A minibinder for an Allopusillimonas cysteine dioxygenase family protein

The starting design was an 83-residue minibinder that laid a four-stranded sheet against a cysteine dioxygenase family protein from Allopusillimonas. All structures and effects on binding described here were computed, and none was measured.

Target sequence: MARKIDLACQGAADKLPQAVARILCEQGSDAVLLTPEQCKGNDQCYTRHLLYADPAGRYTVVAIVWSPGQQTPVHAHYTWCAYRVFSGSLEEDRYQWDAGHACAHHGATVARVAGQTGFGHAGMDQIHRLRNTSAHPAISIHVYGVDAARVSTHVNRLAPEAHESQREAELA

Starting binder: MTLDDAIDAAYDRFVAELRERFGDLRVSGYEHYFDPVETDEGPVRIRAVTEPAVDPELNVVHLQIRFADGRFEFEAEAVPVRR

On the binder's first strand, Y33 rested against the target's E164 and E168. On the second, E51 hydrogen-bonded to the target's Y46 and N156, while P52 and the nearby loop residue V54 made backbone hydrogen bonds to the target's R48 and S152. The binder's V49, H62 and Q64 gathered around the target's L158. On the fourth strand, F72 lay on the target's W97 and A102, and F74 on its M124 and R157. Each variant was built from, and compared with, the best design so far, called the incumbent.

The variant carrying R13E and R82K was predicted to bind about as well as the starting design, which remained the incumbent. Neither binder position, one in the helix and one in the tail, touched the target steadily before or after, which probably explained why even a charge reversal was tolerated.

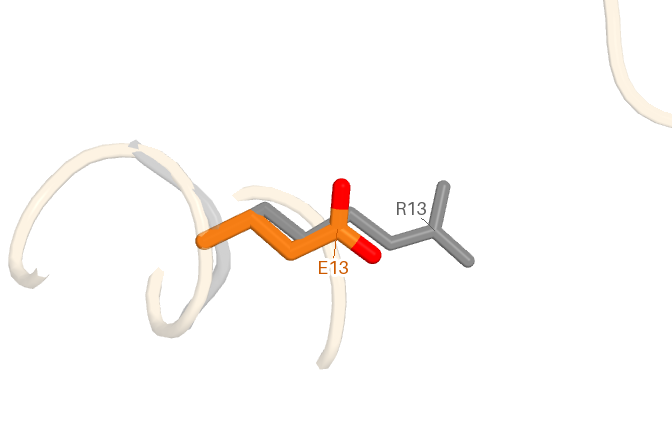
R13E is shown with the old side chain gray and the new one orange; target residues, blue in the close-ups, are too distant to appear here. Throughout, dashed lines are the polar contacts of just the one model drawn; the text goes by what most predictions agree on, which may be fewer bonds.

Together, Q64V and F72L made predicted binding stronger, and both were carried forward. On the binder's third strand, V64 gave up glutamine's hydrogen bond to the backbone of the target's L158 but still packed against that leucine. L72 kept the contacts with the target's W97 and A102 and added P160. Compact aliphatic side chains may have suited these nonpolar surfaces, though neither change was tested alone. The binder's E51 also gained a salt bridge to the target's R48, and its R66 a hydrogen bond to the backbone of the target's A102.

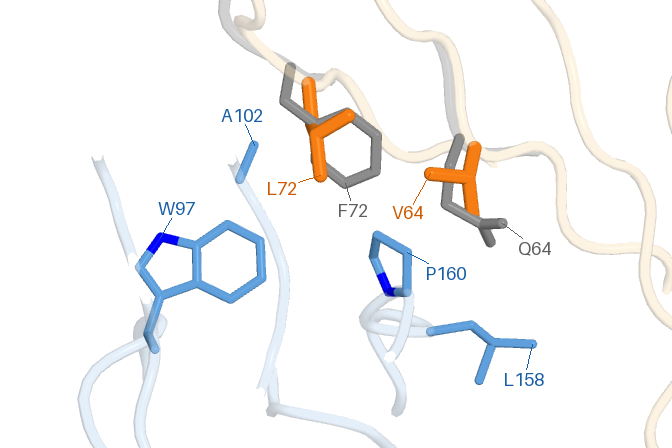
F72L and Q64V are shown with the target's W97, A102, L158 and P160.

What Y33R did to predicted binding was weaken it greatly. In the incumbent, the tyrosine lay against R167 and E168 on a target helix. The arginine found no steady contact, and the binder sat differently. Although the target's glutamates might seem inviting to a positive charge, this site apparently preferred a broad ring.

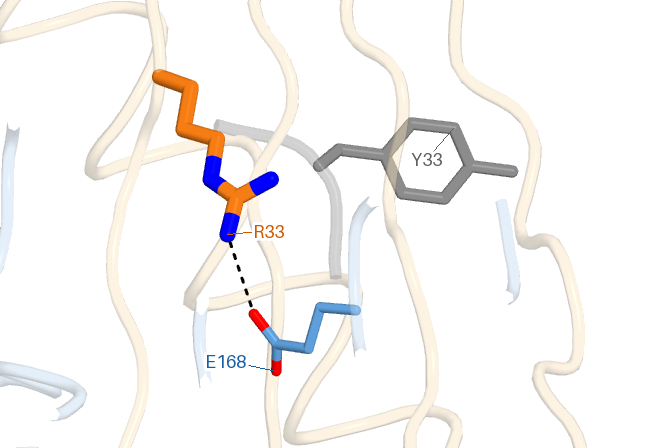
Y33R is shown near the target's E168, with the old binder laid onto the new pose.

The variant with R66N, L72D and F74V fell far below the incumbent in predicted binding. The binder's R66 had reached the backbone of the target's H101 and A102 and formed a salt bridge with its E168, whereas the shorter asparagine only grazed A102. D72 put a charge beside the target's nonpolar W97 and P160 and hardly engaged them. V74 touched the target's Y78 and R157 but lost M124, L158 and the backbone bond to Y78. Any of these losses could have contributed.

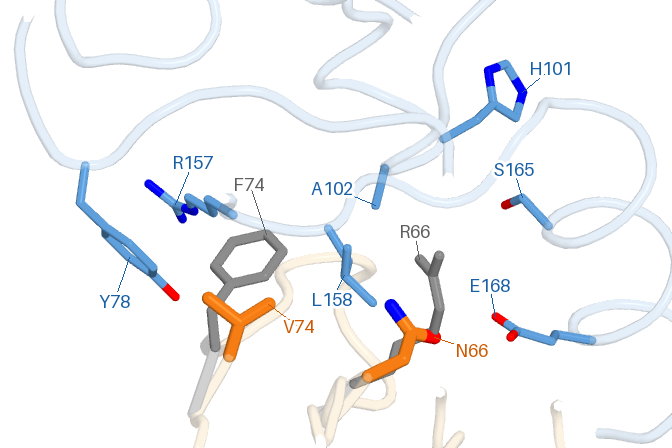
F74V and R66N are shown with the target's Y78, H101, A102, R157, L158, S165 and E168.

On the next prediction, E31L with Y33L would make binding much weaker. The binder's E31 sat near the target's E164, so removing its charge might have eased repulsion, but the variant also lost the ring at 33. It had no reliable pose from which to read new contacts.

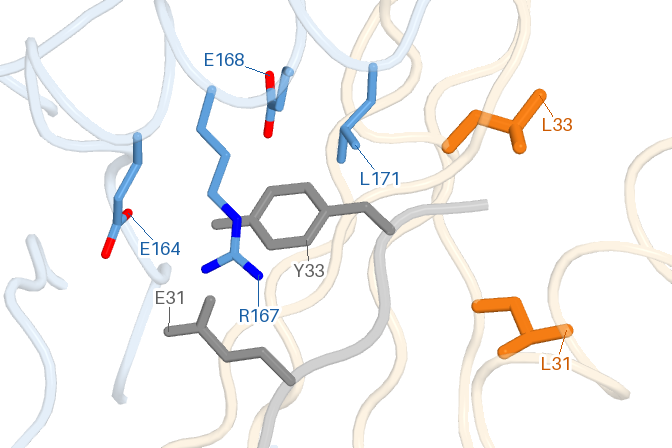
E31L and Y33L are laid onto the earlier pose beside the target's E164, R167, E168 and L171.

The effect of Y33M, A53F and V60S was a large drop in predicted binding. The binder's placement became uncertain, leaving only the old contacts as clues. The tyrosine was gone again, a bulky ring replaced an alanine that just brushed the target's R48 and S152, and a polar serine replaced the valine lying on its S152 and T153.

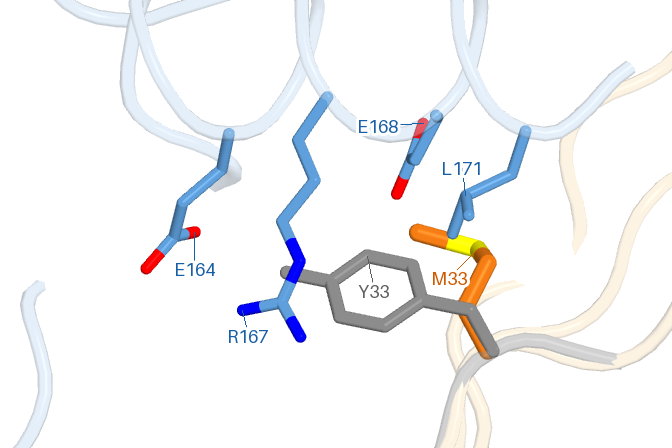
Y33M is laid onto the earlier pose beside the target's E164, R167, E168 and L171.

Carrying L72I, the binder was predicted to match the incumbent, which stayed in place. Isoleucine touched the same target residues, W97, A102 and P160, suggesting that this patch accepted either branching pattern in a nonpolar side chain of that size.

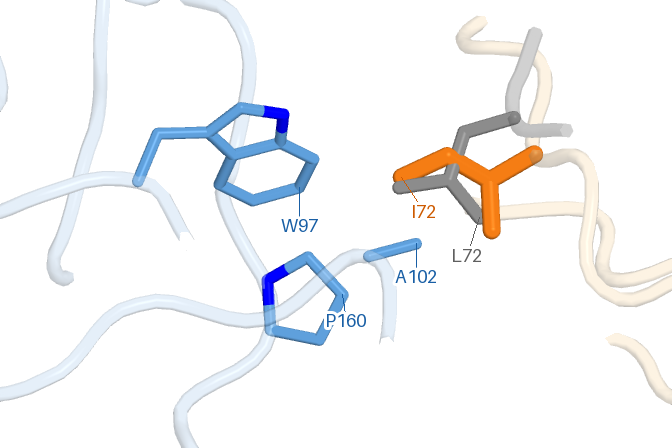
L72I is shown with the target's W97, A102 and P160.

P52K was expected to make binding far weaker. The proline had fitted against the target's C45 and Y46 while its backbone bonded to the target's R48. With lysine, no dependable pose emerged. A flexible, positive side chain near that arginine may have been unwelcome, and proline's restraint on the backbone may have been missed.

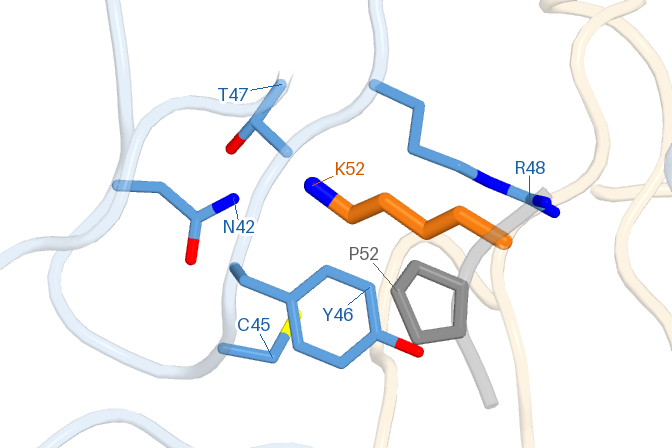
P52K is shown with the target's N42, C45, Y46, T47 and R48.

What P52A, L72W and F74P did to modelled binding was weaken it sharply. The binder's A52 kept the target's Y46 and the bond to R48 but lost C45. W72 traded the target's A102 for M124. P74 retained only the target's R157 and lost the backbone bond to Y78. Proline lacks an amide hydrogen and often disrupts strands, making it a plausible cause, though an unproven one.

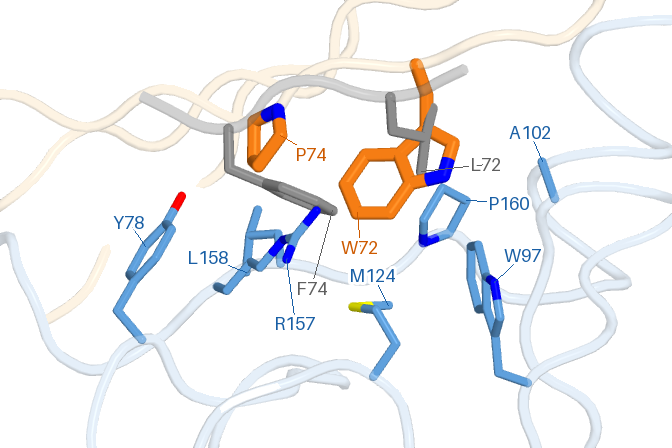
L72W and F74P are shown with the target's Y78, W97, A102, M124, R157, L158 and P160.

The variant bearing Y33S, E51D and A76M was predicted to trail the incumbent by a wide margin, and it could not be placed with confidence. Besides losing the tyrosine, it shortened the glutamate that reached the target's Y46, R48 and N156, and enlarged the alanine resting on its T153. Aspartate kept the charge but may have lacked the reach.

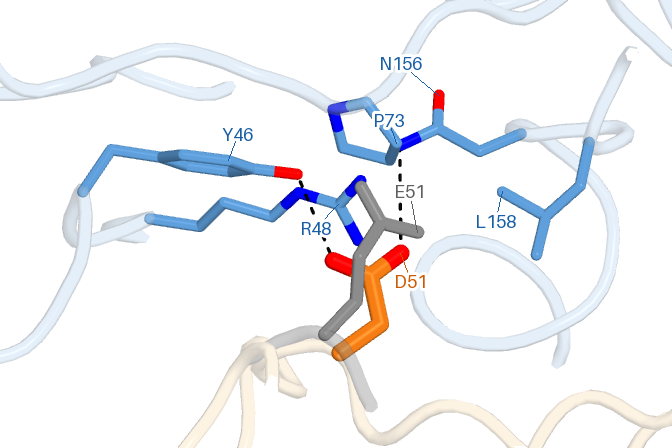
E51D is shown with the target's Y46, R48, P73, N156 and L158.

By prediction, E31A, E51K and A53G would make binding much weaker. Again no trustworthy pose was found. Lysine at binder position 51 would have put a positive charge where glutamate had paired with the target's R48, and glycine may have loosened the adjoining loop. Any benefit from removing the charge at 31 remained hidden.

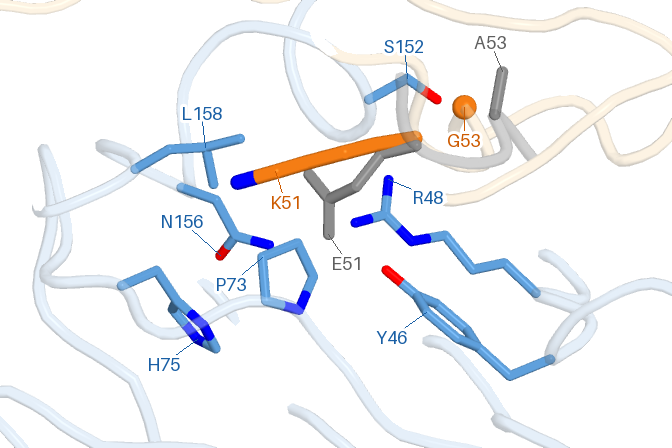
E51K and A53G are laid onto the earlier pose beside the target's Y46, R48, P73, H75, S152, N156 and L158.

What F74R did to predicted binding was strengthen it, and this variant became the incumbent. The arginine gave up phenylalanine's backbone bond to the target's Y78 and its packing on M124 and L158. It still lay along the target's R157, however, and now hydrogen-bonded to the backbone of L158. That bond and a long side chain's packing seemingly outweighed the closeness of two positive charges.

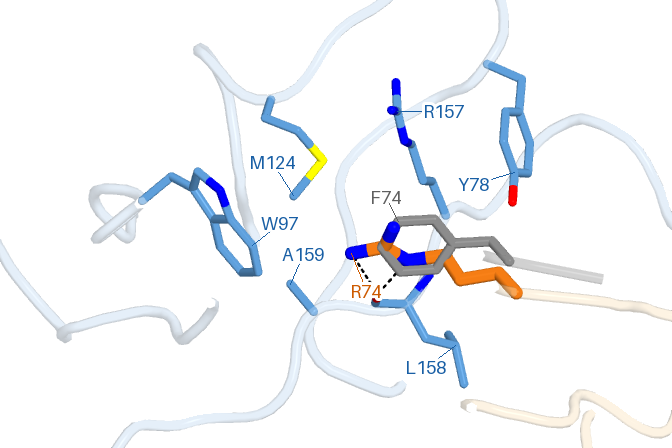
F74R is shown with the target's Y78, W97, M124, R157, L158 and A159.

With E77R, the binder was predicted to bind much like the incumbent, so the change was not kept. Both side chains at this fourth-strand position only skimmed the target's T153, and their charge seemed to matter little.

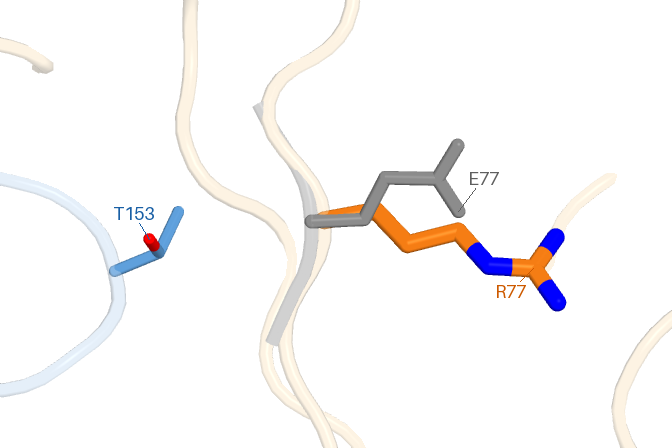
E77R is shown with the target's T153.

On prediction, H32I would make binding weaker. Neither side chain at this first-strand position contacted the target steadily. Elsewhere, the binder's R66 lost a hydrogen bond to the target's S165, and its E51 stopped packing on the target's N156. The effect may have passed through the sheet, but the contacts did not establish a cause.

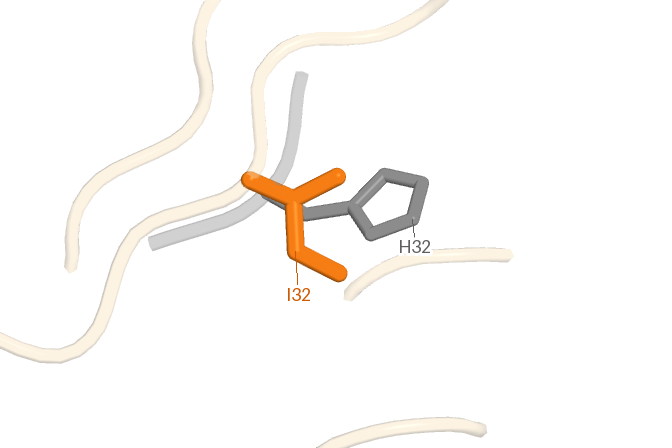
H32I is shown with no target residue close enough to draw.

The combination of R26L, F67L and E77R strengthened predicted binding, and all three changes were kept. The binder's R26 had lightly touched the target's Q44, C45 and T47, while L26 made no steady contact. Position 67 stayed clear of the target, and 77 still skimmed its T153. New hydrogen bonds appeared instead from the binder's Y30 to the target's Q44 and from its Y33 to the target's E164. Since E77R alone had made little difference, the other changes may have helped the sheet settle, though their shares were unknown.

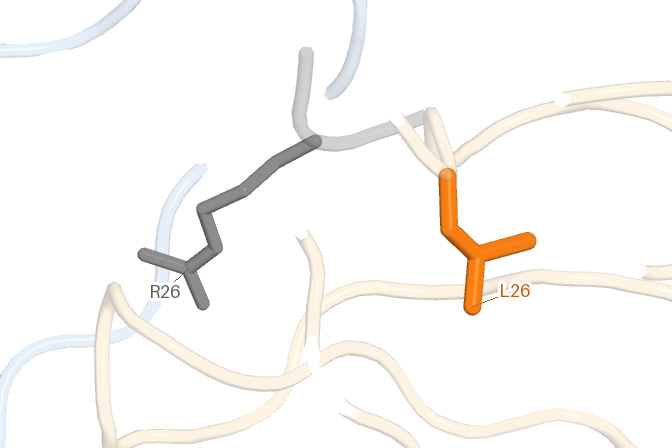
R26L is shown with the old binder laid onto the new pose and no target residue close enough to draw.

The variant carrying G29L, R66A and L72G was predicted to bind far less well than the incumbent. The binder's L29 picked up the target's P73, but A66 lost all of arginine's hydrogen bonds and its salt bridge to the target's E168. G72 left the target's W97 and P160 and scarcely met A102. The pose shifted, and new contacts elsewhere apparently could not compensate for stripping two anchoring side chains.

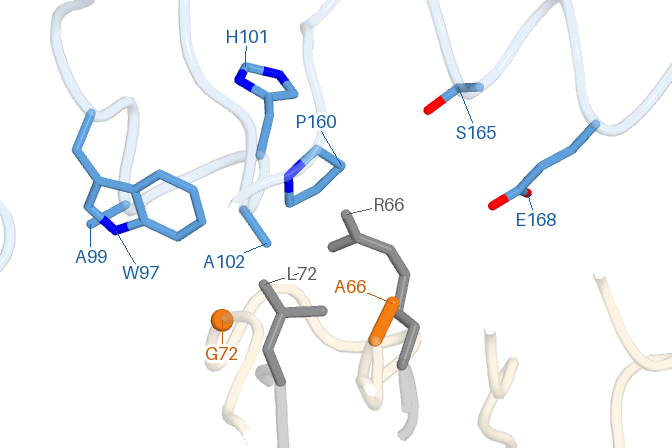
R66A and L72G are shown with the target's W97, A99, H101, A102, P160, S165 and E168.

The best design overall carried R26L, Q64V, F67L, F72L, F74R and E77R. It was predicted to bind far better than the starting design, with a confidently modelled interface.

Final binder: MTLDDAIDAAYDRFVAELRERFGDLLVSGYEHYFDPVETDEGPVRIRAVTEPAVDPELNVVHLVIRLADGRLEREARAVPVRR

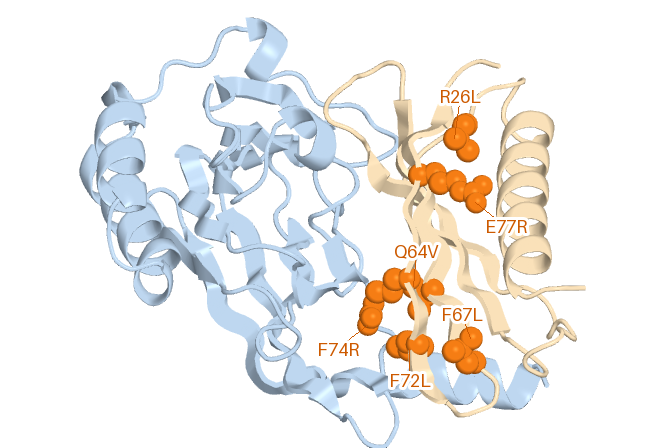
The final complex is shown with the target pale blue, the binder pale orange and the side chains that differ from the start as orange spheres.

For this target, the predictions favored a binder with tyrosine at 33 against the target's E164 to L171 helix, proline at 52 against its Y46, and a long arginine at 74 reaching the backbone of its L158. Leucine or isoleucine at binder position 72 suited the target's W97, A102 and P160. With less certainty, because they changed only in combination, the predictions supported valine at 64 on the target's L158, valine at 60 and alanine at 76 on its T153, glutamate at 51 for its Y46 and N156, and arginine at 66 bridging its A102 backbone and E168.

The predictions argued against arginine at binder position 33, lysine at 52 and isoleucine at 32. Combinations that removed the ring at 33, shortened 66, altered the glutamate at 51 or stripped the nonpolar bulk from 72 also fared poorly. Charge changes at the binder's periphery, at 13 and 77, made little predicted difference.